The starting design was a 66-residue minibinder modelled against a DUF1330 domain-containing protein from Gammaproteobacteria.

Target: MGQITVKDYPEYIDKYGMPVASLVTKYGGEFLVASRSAEELEGEWYGNWTVVVRFPSKDAALAFYNSTEYAPLLDARTNKLSNGGNLVIVEGLHHMLYPNK

Starting design: SAEEEFERLLRELRRIVRGDEEGRRLGNFIASTMIELFRSDDDPEEVLRLFRKWIRELREEVRRRQ

The predicted pose of the binder on its target:
């Protein structure tokens, strides 16, 4: 999941968001959240863009992050399109409450 | 109007991704982000231009998998 301080939303989406979304799907990922609408209920929430991506495994997420295709997009986000942010990988819930078919 | 074209582009997006799960996932991202941009008070014509661009890119990607 990520918290990003986006400079210009149309440019960020065009130059980073869409290419990344295409690449994410190639690694089996799916965006669950991509939004400017995070509401603070407690504490401080940093950034103006919130994303959550689900991958089939941590290895798939790392393969995406470390890919040669992502490297220039990461550079663009970090050096041009945003004023900082955080990105983490966390393990999701096991499907004990909603068994898979 | 801009609203009418936006709705037309949403319908086209749904058509392009029918029967293609990877395309549907990318299409959901496109739709969600374009809705967020279109609700802005910024420039609706720029949003429409981007939406048309990314629909074209998605159509080509779906075509390559078939």
């Amino acid at each position: 999941m990520g918290q990003i301080t986006v400079k210009d939303y149309p440019e960020y989406i065009d130059k980073y968001g869409m290419p990344v979304a295409s690449l994410v799907t190639k690694y089996g990922g799916e965006f669950l959240v991509a939004s400017r609408s995070a509401e603070e209920l407690e504490g401080e929430w940093y950034g103006n863009w919130t994303v959550v991506v689900r991958f089939p495994s941590k290895d798939a997420a790392l393969a995406f992050y470390n890919s040669t295709e992502y490297a220039p997009l990461l550079d663009a986000r970090t050096n041009k399109l945003s004023n900082g942010g955080n990105l983490v990988i966390v393990e999701g819930l096991h499907h004990m409450l909603y068994p898979n078919k | 109007s801009a609203e009418e074209e936006f709705e037309r582009l949403l319908r086209e997006l749904r058509r392009i991704v029918r029967g293609d799960e990877e395309g549907r996932r990318l299409g959901n991202f496109i739709a969600s982000t374009m809705i967020e941009l279109f609700r802005s008070d910024d420039d609706p014509e720029e949003v429409l231009r981007l939406f048309r661009k990314w629909i074209r890119e998605l159509r080509e990607e779906v075509r390559r998998r078939q």

The binder's second and third helices lay against a helical stretch of the target and its neighbouring strands. On the second helix, Phe29 sat among target Gly17, Met18, Ala21, Phe31 and Ala34, while Leu37 rested on target Tyr9, Pro10 and Ile13. Binder Arg25 and Glu36 formed salt bridges with target Glu30 and Arg36, respectively. From the third helix, Lys53 and Trp54 both reached target Asp14.

All structures and binding effects here were computed, and none was tested experimentally. Each variant was built on and compared with the template, the best design up to that point.

## Variant 1

Predicted affinity after Phe29→Ile and Leu37→Ser was reduced. No reliable bound arrangement emerged. Isoleucine lacks the flat ring that had lain against target Gly17 and Phe31, and serine offers little to cover target Pro10 and Ile13, so either edit could have cost nonpolar contact.

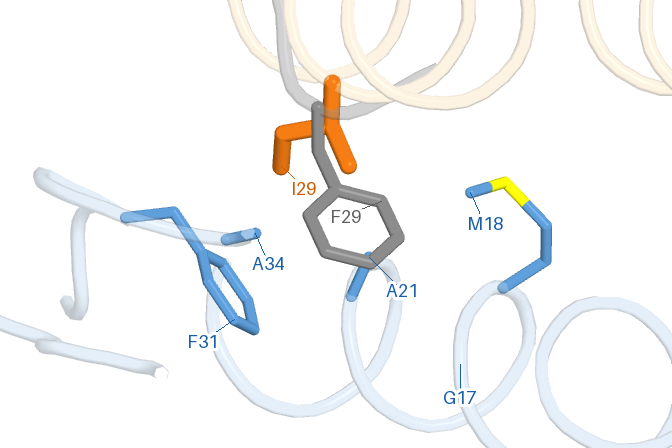
Phe29→Ile near target Gly17, Ala21 and Phe31, with the old side chain gray, the new one orange and target residues blue. Dashes in these pictures mark polar contacts in a single prediction; the text follows the consensus of the predictions, so the two can differ.

## Variant 2

Modelling placed Glu22→Gln with Trp54→Phe above the template, and both were carried forward. Phe54 gave up tryptophan's hydrogen bond to target Asp14 and its contact with Pro19, but reached target Ile13 while staying on Asp14 and Met18. Gln22 only grazed target Thr25. Binder Arg24 gained a salt bridge to target Glu30, and Leu26 met target Met18, suggesting that the smaller ring may have let the helices settle differently.

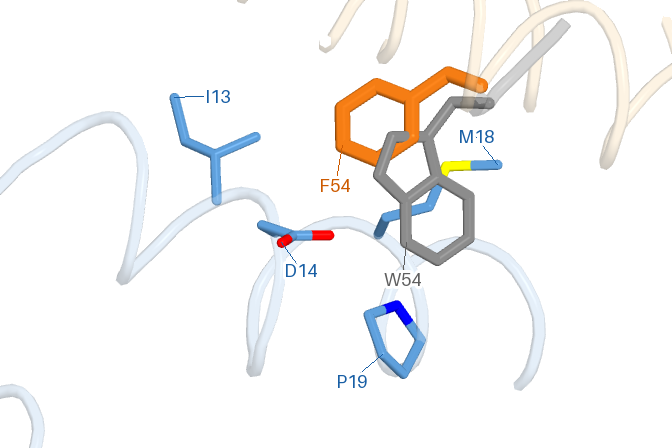
Trp54→Phe beside target Ile13, Asp14, Met18 and Pro19.

## Variant 3

With Leu26→Asn and Phe29→Trp, predicted binding got far worse. The complex could not be modelled with confidence. Leu26 had covered target Met18, Ala21 and Ser22, a largely nonpolar patch ill suited to an amide, and the larger ring at 29 may have added strain.

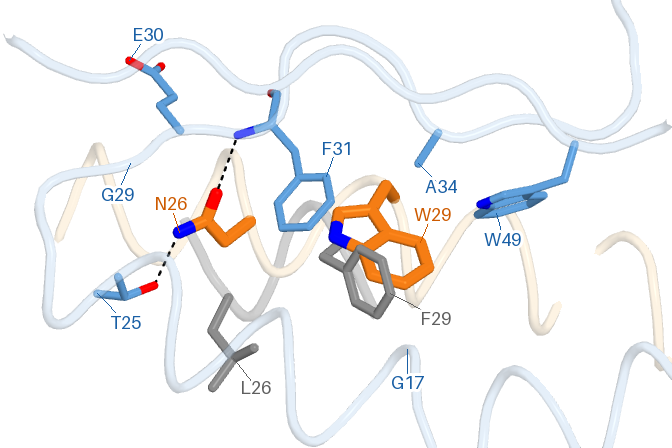
Phe29→Trp and Leu26→Asn, with target Gly17, Thr25, Phe31 and Ala34.

## Variant 4

After Ile30→Met and Leu37→Phe, computed affinity was lower. Met30 still touched target Met18. Phe37 left target Pro10 and reached Arg36 and Trp49, while binder Arg24 lost its salt bridge to target Glu30. The bulkier residue may have shifted the helix at the expense of its other end.

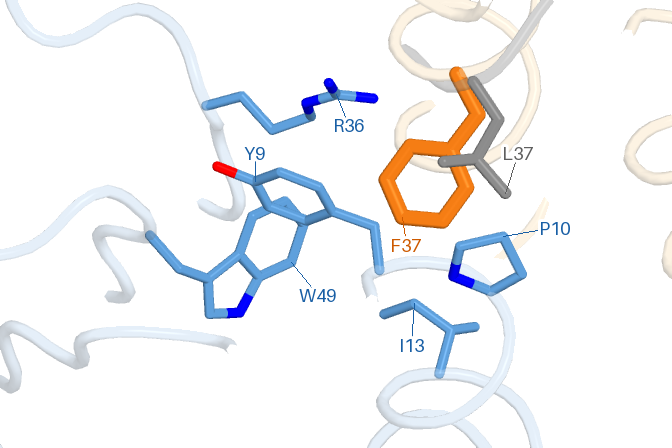
Leu37→Phe among target Tyr9, Pro10, Ile13, Arg36 and Trp49.

## Variant 5

Arg24→Glu with Arg25→Phe was predicted to weaken the interaction. Both salt bridges to target Glu30 disappeared, as did hydrogen bonds to the backbone of target Gly28 and Gly29. Phe25 still leaned on that glutamate, but a ring cannot replace the charge pairing this acidic site probably favored.

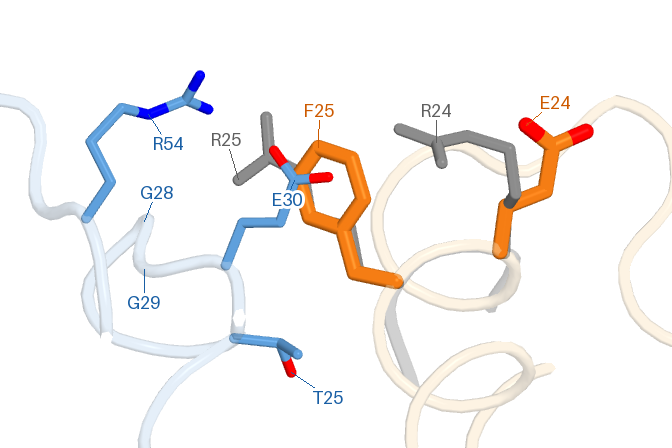
Arg24→Glu and Arg25→Phe near target Gly28, Gly29 and Glu30.

## Variant 6

Predicted affinity after Phe29→Arg and Glu36→Arg was sharply reduced. No dependable placement was found. The first edit brought a charge to the nonpolar site around target Ala21 and Phe31. The second replaced a hydrogen-bond partner of target Ser35 with a positive group that target Arg36 might repel.

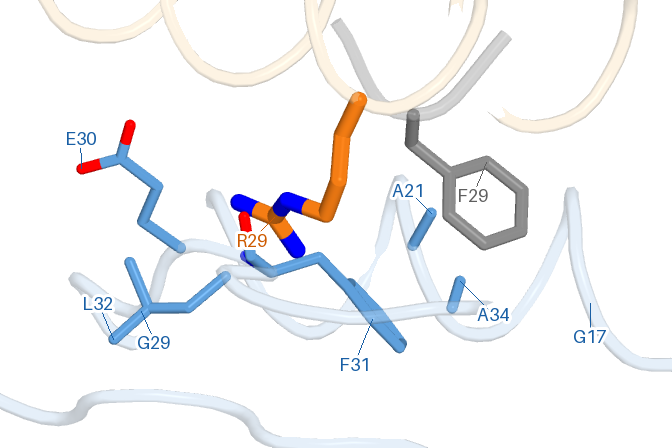
Phe29→Arg laid onto the earlier design's pose, near target Gly17, Ala21, Phe31 and Ala34.

## Variant 7

Modelling put Asn28→Asp with Met34→Arg far below the template. The binder's position became uncertain. The original residues had only brushed target Glu30 and Ile13, respectively, so lost contacts explained little. Placing an acid near a glutamate and a charge near an isoleucine could each have been costly.

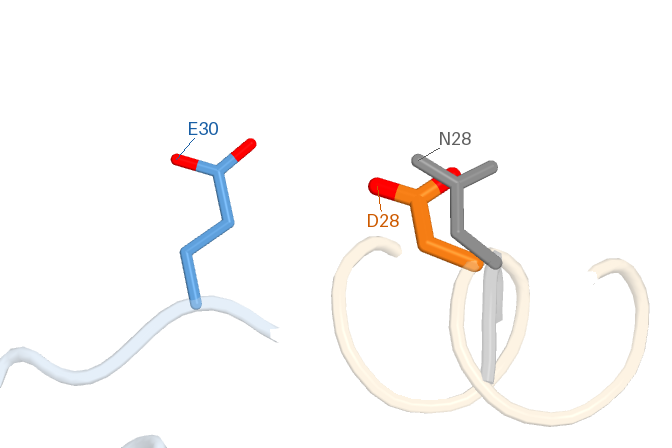
Asn28→Asp beside target Glu30.

## Variant 8

With Ile30→Ala and Glu57→Leu, predicted binding got worse. Leu57 settled on target Met18, which the glutamate had hardly reached, but Ala30 and binder Leu26 both lost that methionine. Binder Thr33 also left target Trp49. New packing from the third helix apparently did not make up for losses along the second.

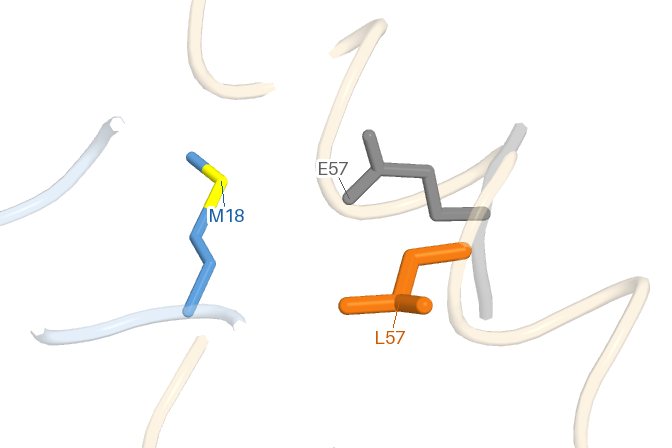
Glu57→Leu beside target Met18.

## Variant 9

After Phe29→Gln and Glu57→Ile, computed affinity was much lower. The model gave no trustworthy complex. Glu57 had made little contact, so the likelier cause was exchanging the ring against target Gly17, Ala21 and Phe31 for a flexible polar chain, although the edits were not separated.

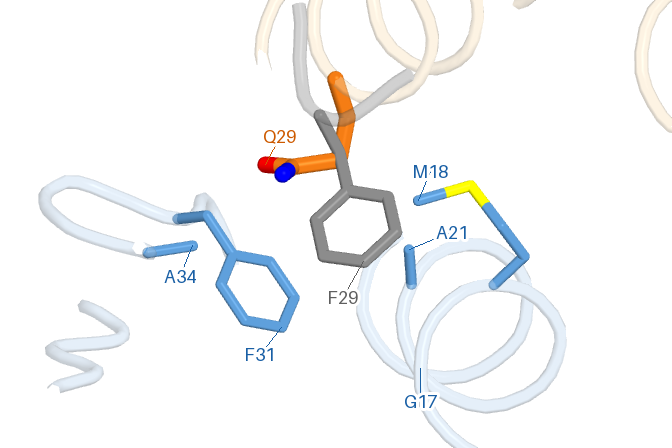
Phe29→Gln among target Gly17, Met18, Ala21, Phe31 and Ala34.

## Variant 10

Phe29→Tyr with Asp42→Glu was predicted to strengthen the interaction, and this variant became the template. Tyr29 kept the ring's packing and added a hydrogen bond to the backbone of target Gly17. Glu42 traded a salt bridge with target Arg36 for contact with Pro10, close to the like-charged target Asp8. The tyrosine was a plausible source of the gain, though the longer loop residue may have contributed.

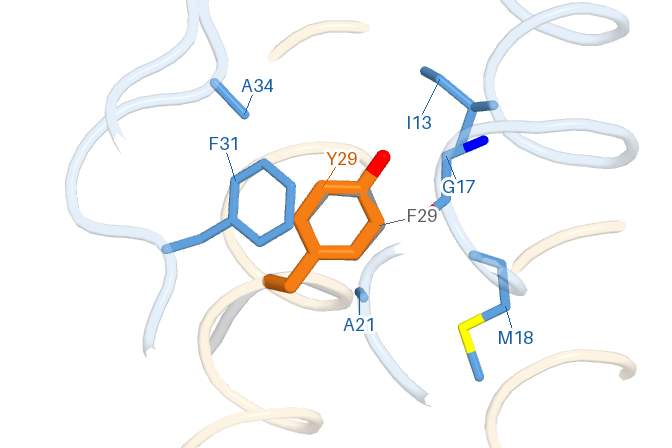
Phe29→Tyr among target Gly17, Ala21, Phe31 and Ala34.

## Variant 11

Predicted affinity after Leu37→Lys and Leu50→Thr was greatly reduced. No convincing bound structure remained. Both leucines had covered target Pro10, with Leu37 also on target Ile13. A charged chain and a shorter polar one were probably poor substitutes on this hydrophobic surface.

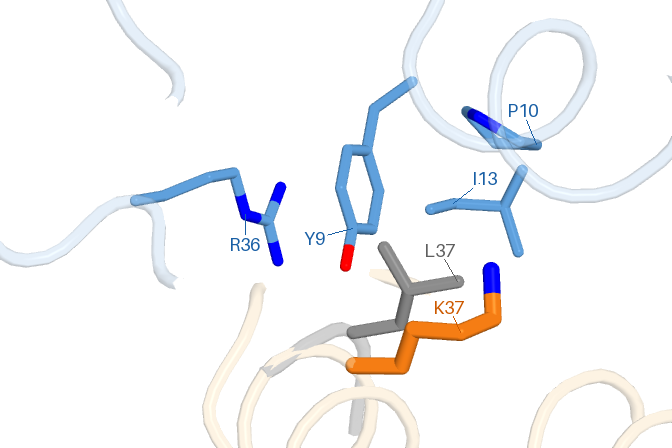
Leu37→Lys near target Tyr9, Pro10, Ile13 and Arg36.

## Variant 12

Modelling placed Glu36→Gln with Lys53→Arg below the template. Gln36 still hydrogen-bonded to target Ser35 and nearby backbone but lost contact with target Trp49, while Arg53 preserved the salt bridge to target Asp14. These modest changes did not clearly explain the result, though removing a negative charge near target Arg36 may have mattered.

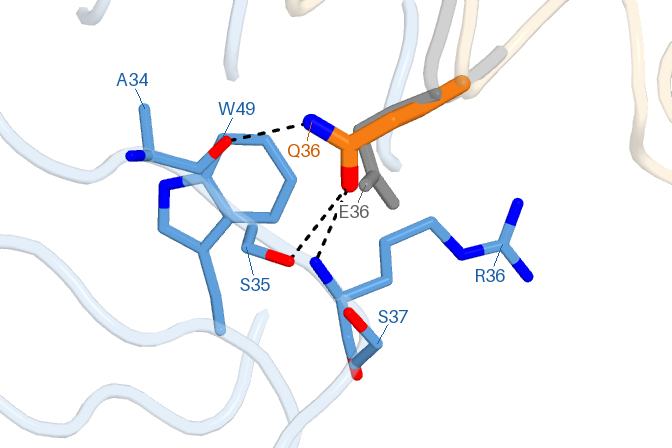
Glu36→Gln beside target Ala34, Ser35, Arg36 and Trp49.

## Variant 13

With Ile30→Leu and Leu37→Ala, predicted binding got much worse. Leu30 stayed on target Met18, but Ala37 touched target Tyr9 in place of Pro10 and Ile13. Binder Phe54 also lost target Ile13, and Glu61 its hydrogen bond to target Ser22. Alanine was probably too small to hold this end of the interface in position.

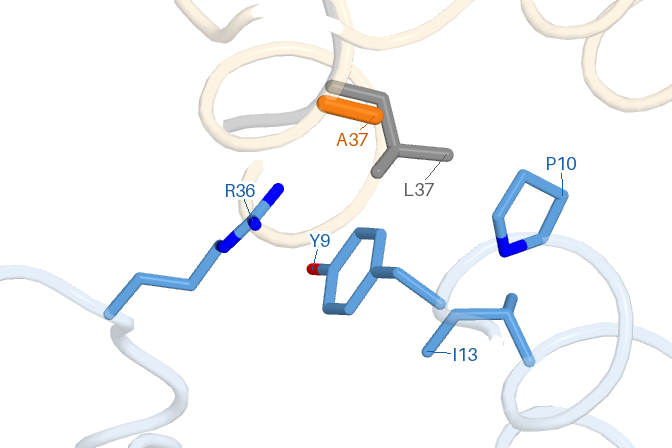
Leu37→Ala near target Tyr9, Pro10 and Ile13.

## Variant 14

After Arg25→Gln and Tyr29→Trp, computed affinity was lower. Gln25 lost the salt bridge to target Glu30 and the hydrogen bond to target Gly28. Trp29 fitted against the target, reaching Ile13 and Met18, but gave up Ala34 and the hydrogen bond to Gly17. Binder Leu37 slipped off target Pro10 and Ile13, perhaps displaced by the larger ring's fit.

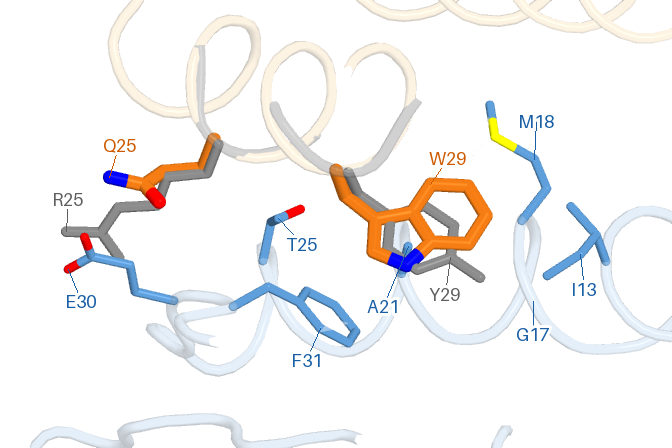
Tyr29→Trp and Arg25→Gln, with target Ile13, Gly17, Met18, Glu30 and Phe31.

## Variant 15

Arg24→Glu with Met34→Arg was predicted to weaken the interaction severely. The binder could not be placed reliably. Charge reversal at 24 turned attraction to target Glu30 into likely repulsion. Arg34 had also appeared in variant 7, with a similar outcome, which cast suspicion on it despite methionine's marginal contact with target Ile13.

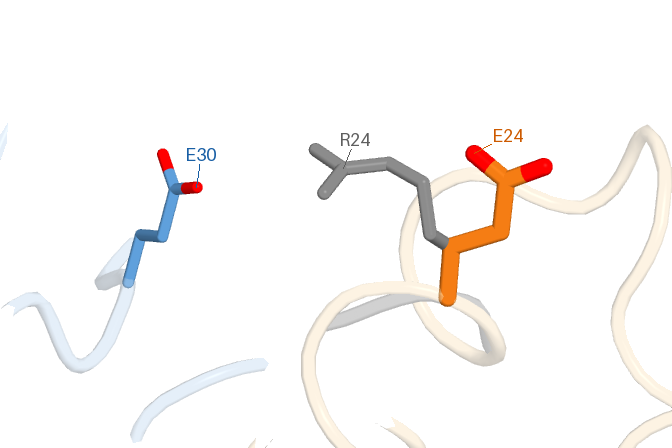
Arg24→Glu beside target Glu30.

## Variant 16

Predicted affinity after Tyr29→Ser and Leu37→His was heavily reduced. The bound arrangement was unresolved. Serine retains a hydroxyl but lacks the ring that had spanned target Gly17, Ala21, Phe31 and Ala34. Histidine is more polar than leucine and probably suited target Pro10 and Ile13 less well.

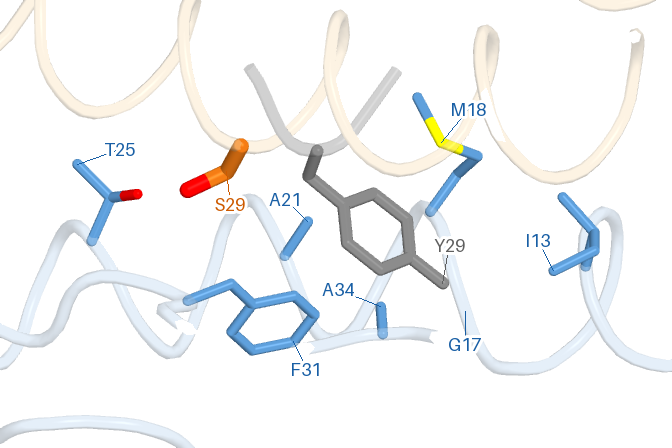
Tyr29→Ser among target Gly17, Ala21, Phe31 and Ala34.

## Variant 17

Modelling put Leu37→Ser with Phe54→Ile well below the template, by a large margin. No credible complex formed. Both original residues had rested on target Ile13, and Phe54 also on target Asp14 and Met18, so shrinking both probably stripped cover from this ridge.

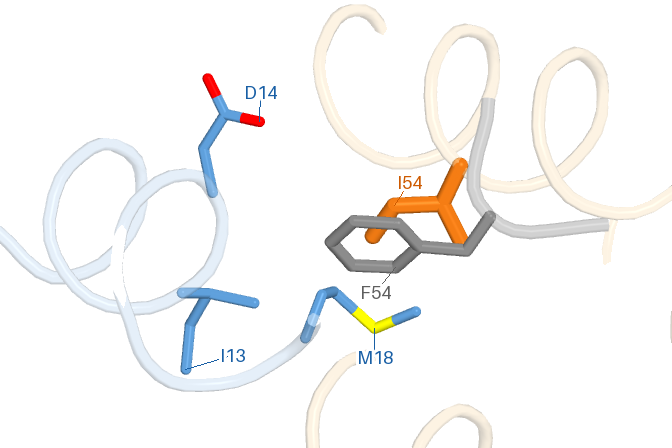
Phe54→Ile near target Ile13, Asp14 and Met18.

## Variant 18

With Tyr29→Gln and Glu61→Lys, predicted binding got far worse. The model again failed to settle on a position. As in variant 9, glutamine replaced the aromatic ring beside target Gly17 and Phe31. Lysine also removed the carboxylate that had accepted a hydrogen bond from target Ser22.

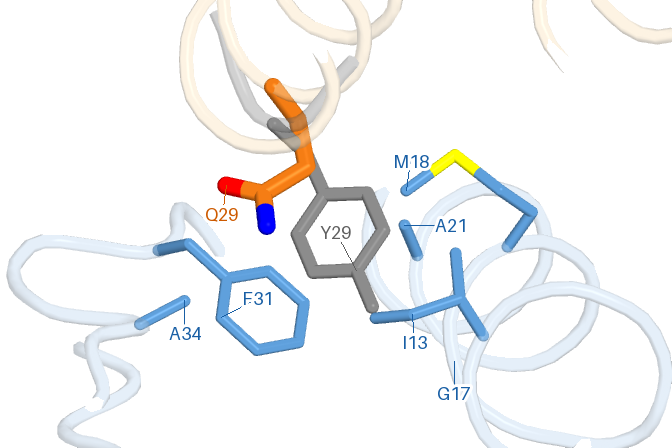
Tyr29→Gln among target Gly17, Ala21, Phe31 and Ala34.

## Variant 19

After Ser40→Gly and Leu58→Val, computed affinity was higher, and both edits were kept. Position 40 only skimmed target Arg36 before and after, and position 58 had no lasting target contact. Elsewhere, binder Glu42 gained a salt bridge to target Arg36, Glu46 met target Pro10, and Gln22 settled on target Thr25. The effect was presumably indirect, perhaps through a more flexible loop or altered helix packing.

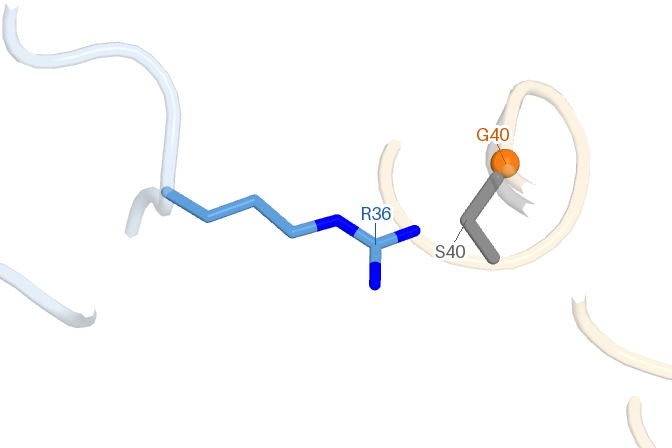
Ser40→Gly near target Arg36.

## The final design and the target's preferences

Variant 19 was the best design overall, with a confidently modelled interface and predicted binding far better than the start. It carried Glu22→Gln, Phe29→Tyr, Ser40→Gly, Asp42→Glu, Trp54→Phe and Leu58→Val.

Final design: SAEEEFERLLRELRRIVRGDEQGRRLGNYIASTMIELFRGDEDPEEVLRLFRKFIREVREEVRRRQ

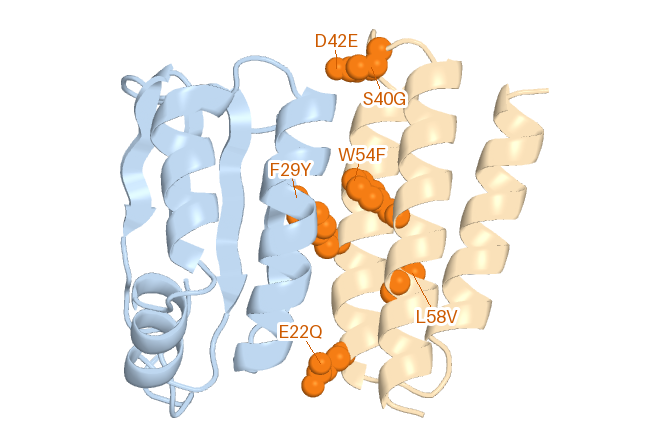
The whole final complex, with the target pale blue, the binder pale orange and side chains that differ from the start as orange spheres.

Because edits came in pairs, preferences at single positions remained inferences. The predictions favored tyrosine or phenylalanine at binder position 29, against target Gly17, Ala21, Phe31 and Ala34. The final model kept that packing without the tyrosine hydrogen bond, suggesting that the ring mattered most. They also favored leucine at 37 over target Pro10 and Ile13, supported by binder Leu26, Ile30, Leu50 and Phe54 along the same target helix.

Around this core, the models favored matched charges: binder Arg24 and Arg25 by target Glu30, Glu36 and Glu42 by target Arg36, and Lys53 by target Asp14, with Glu61 hydrogen-bonding to target Ser22. The choices to avoid, on these predictions, were nonaromatic residues or tryptophan at 29, smaller, bulkier or polar replacements at 37, acids facing target Glu30, and arginine at 34.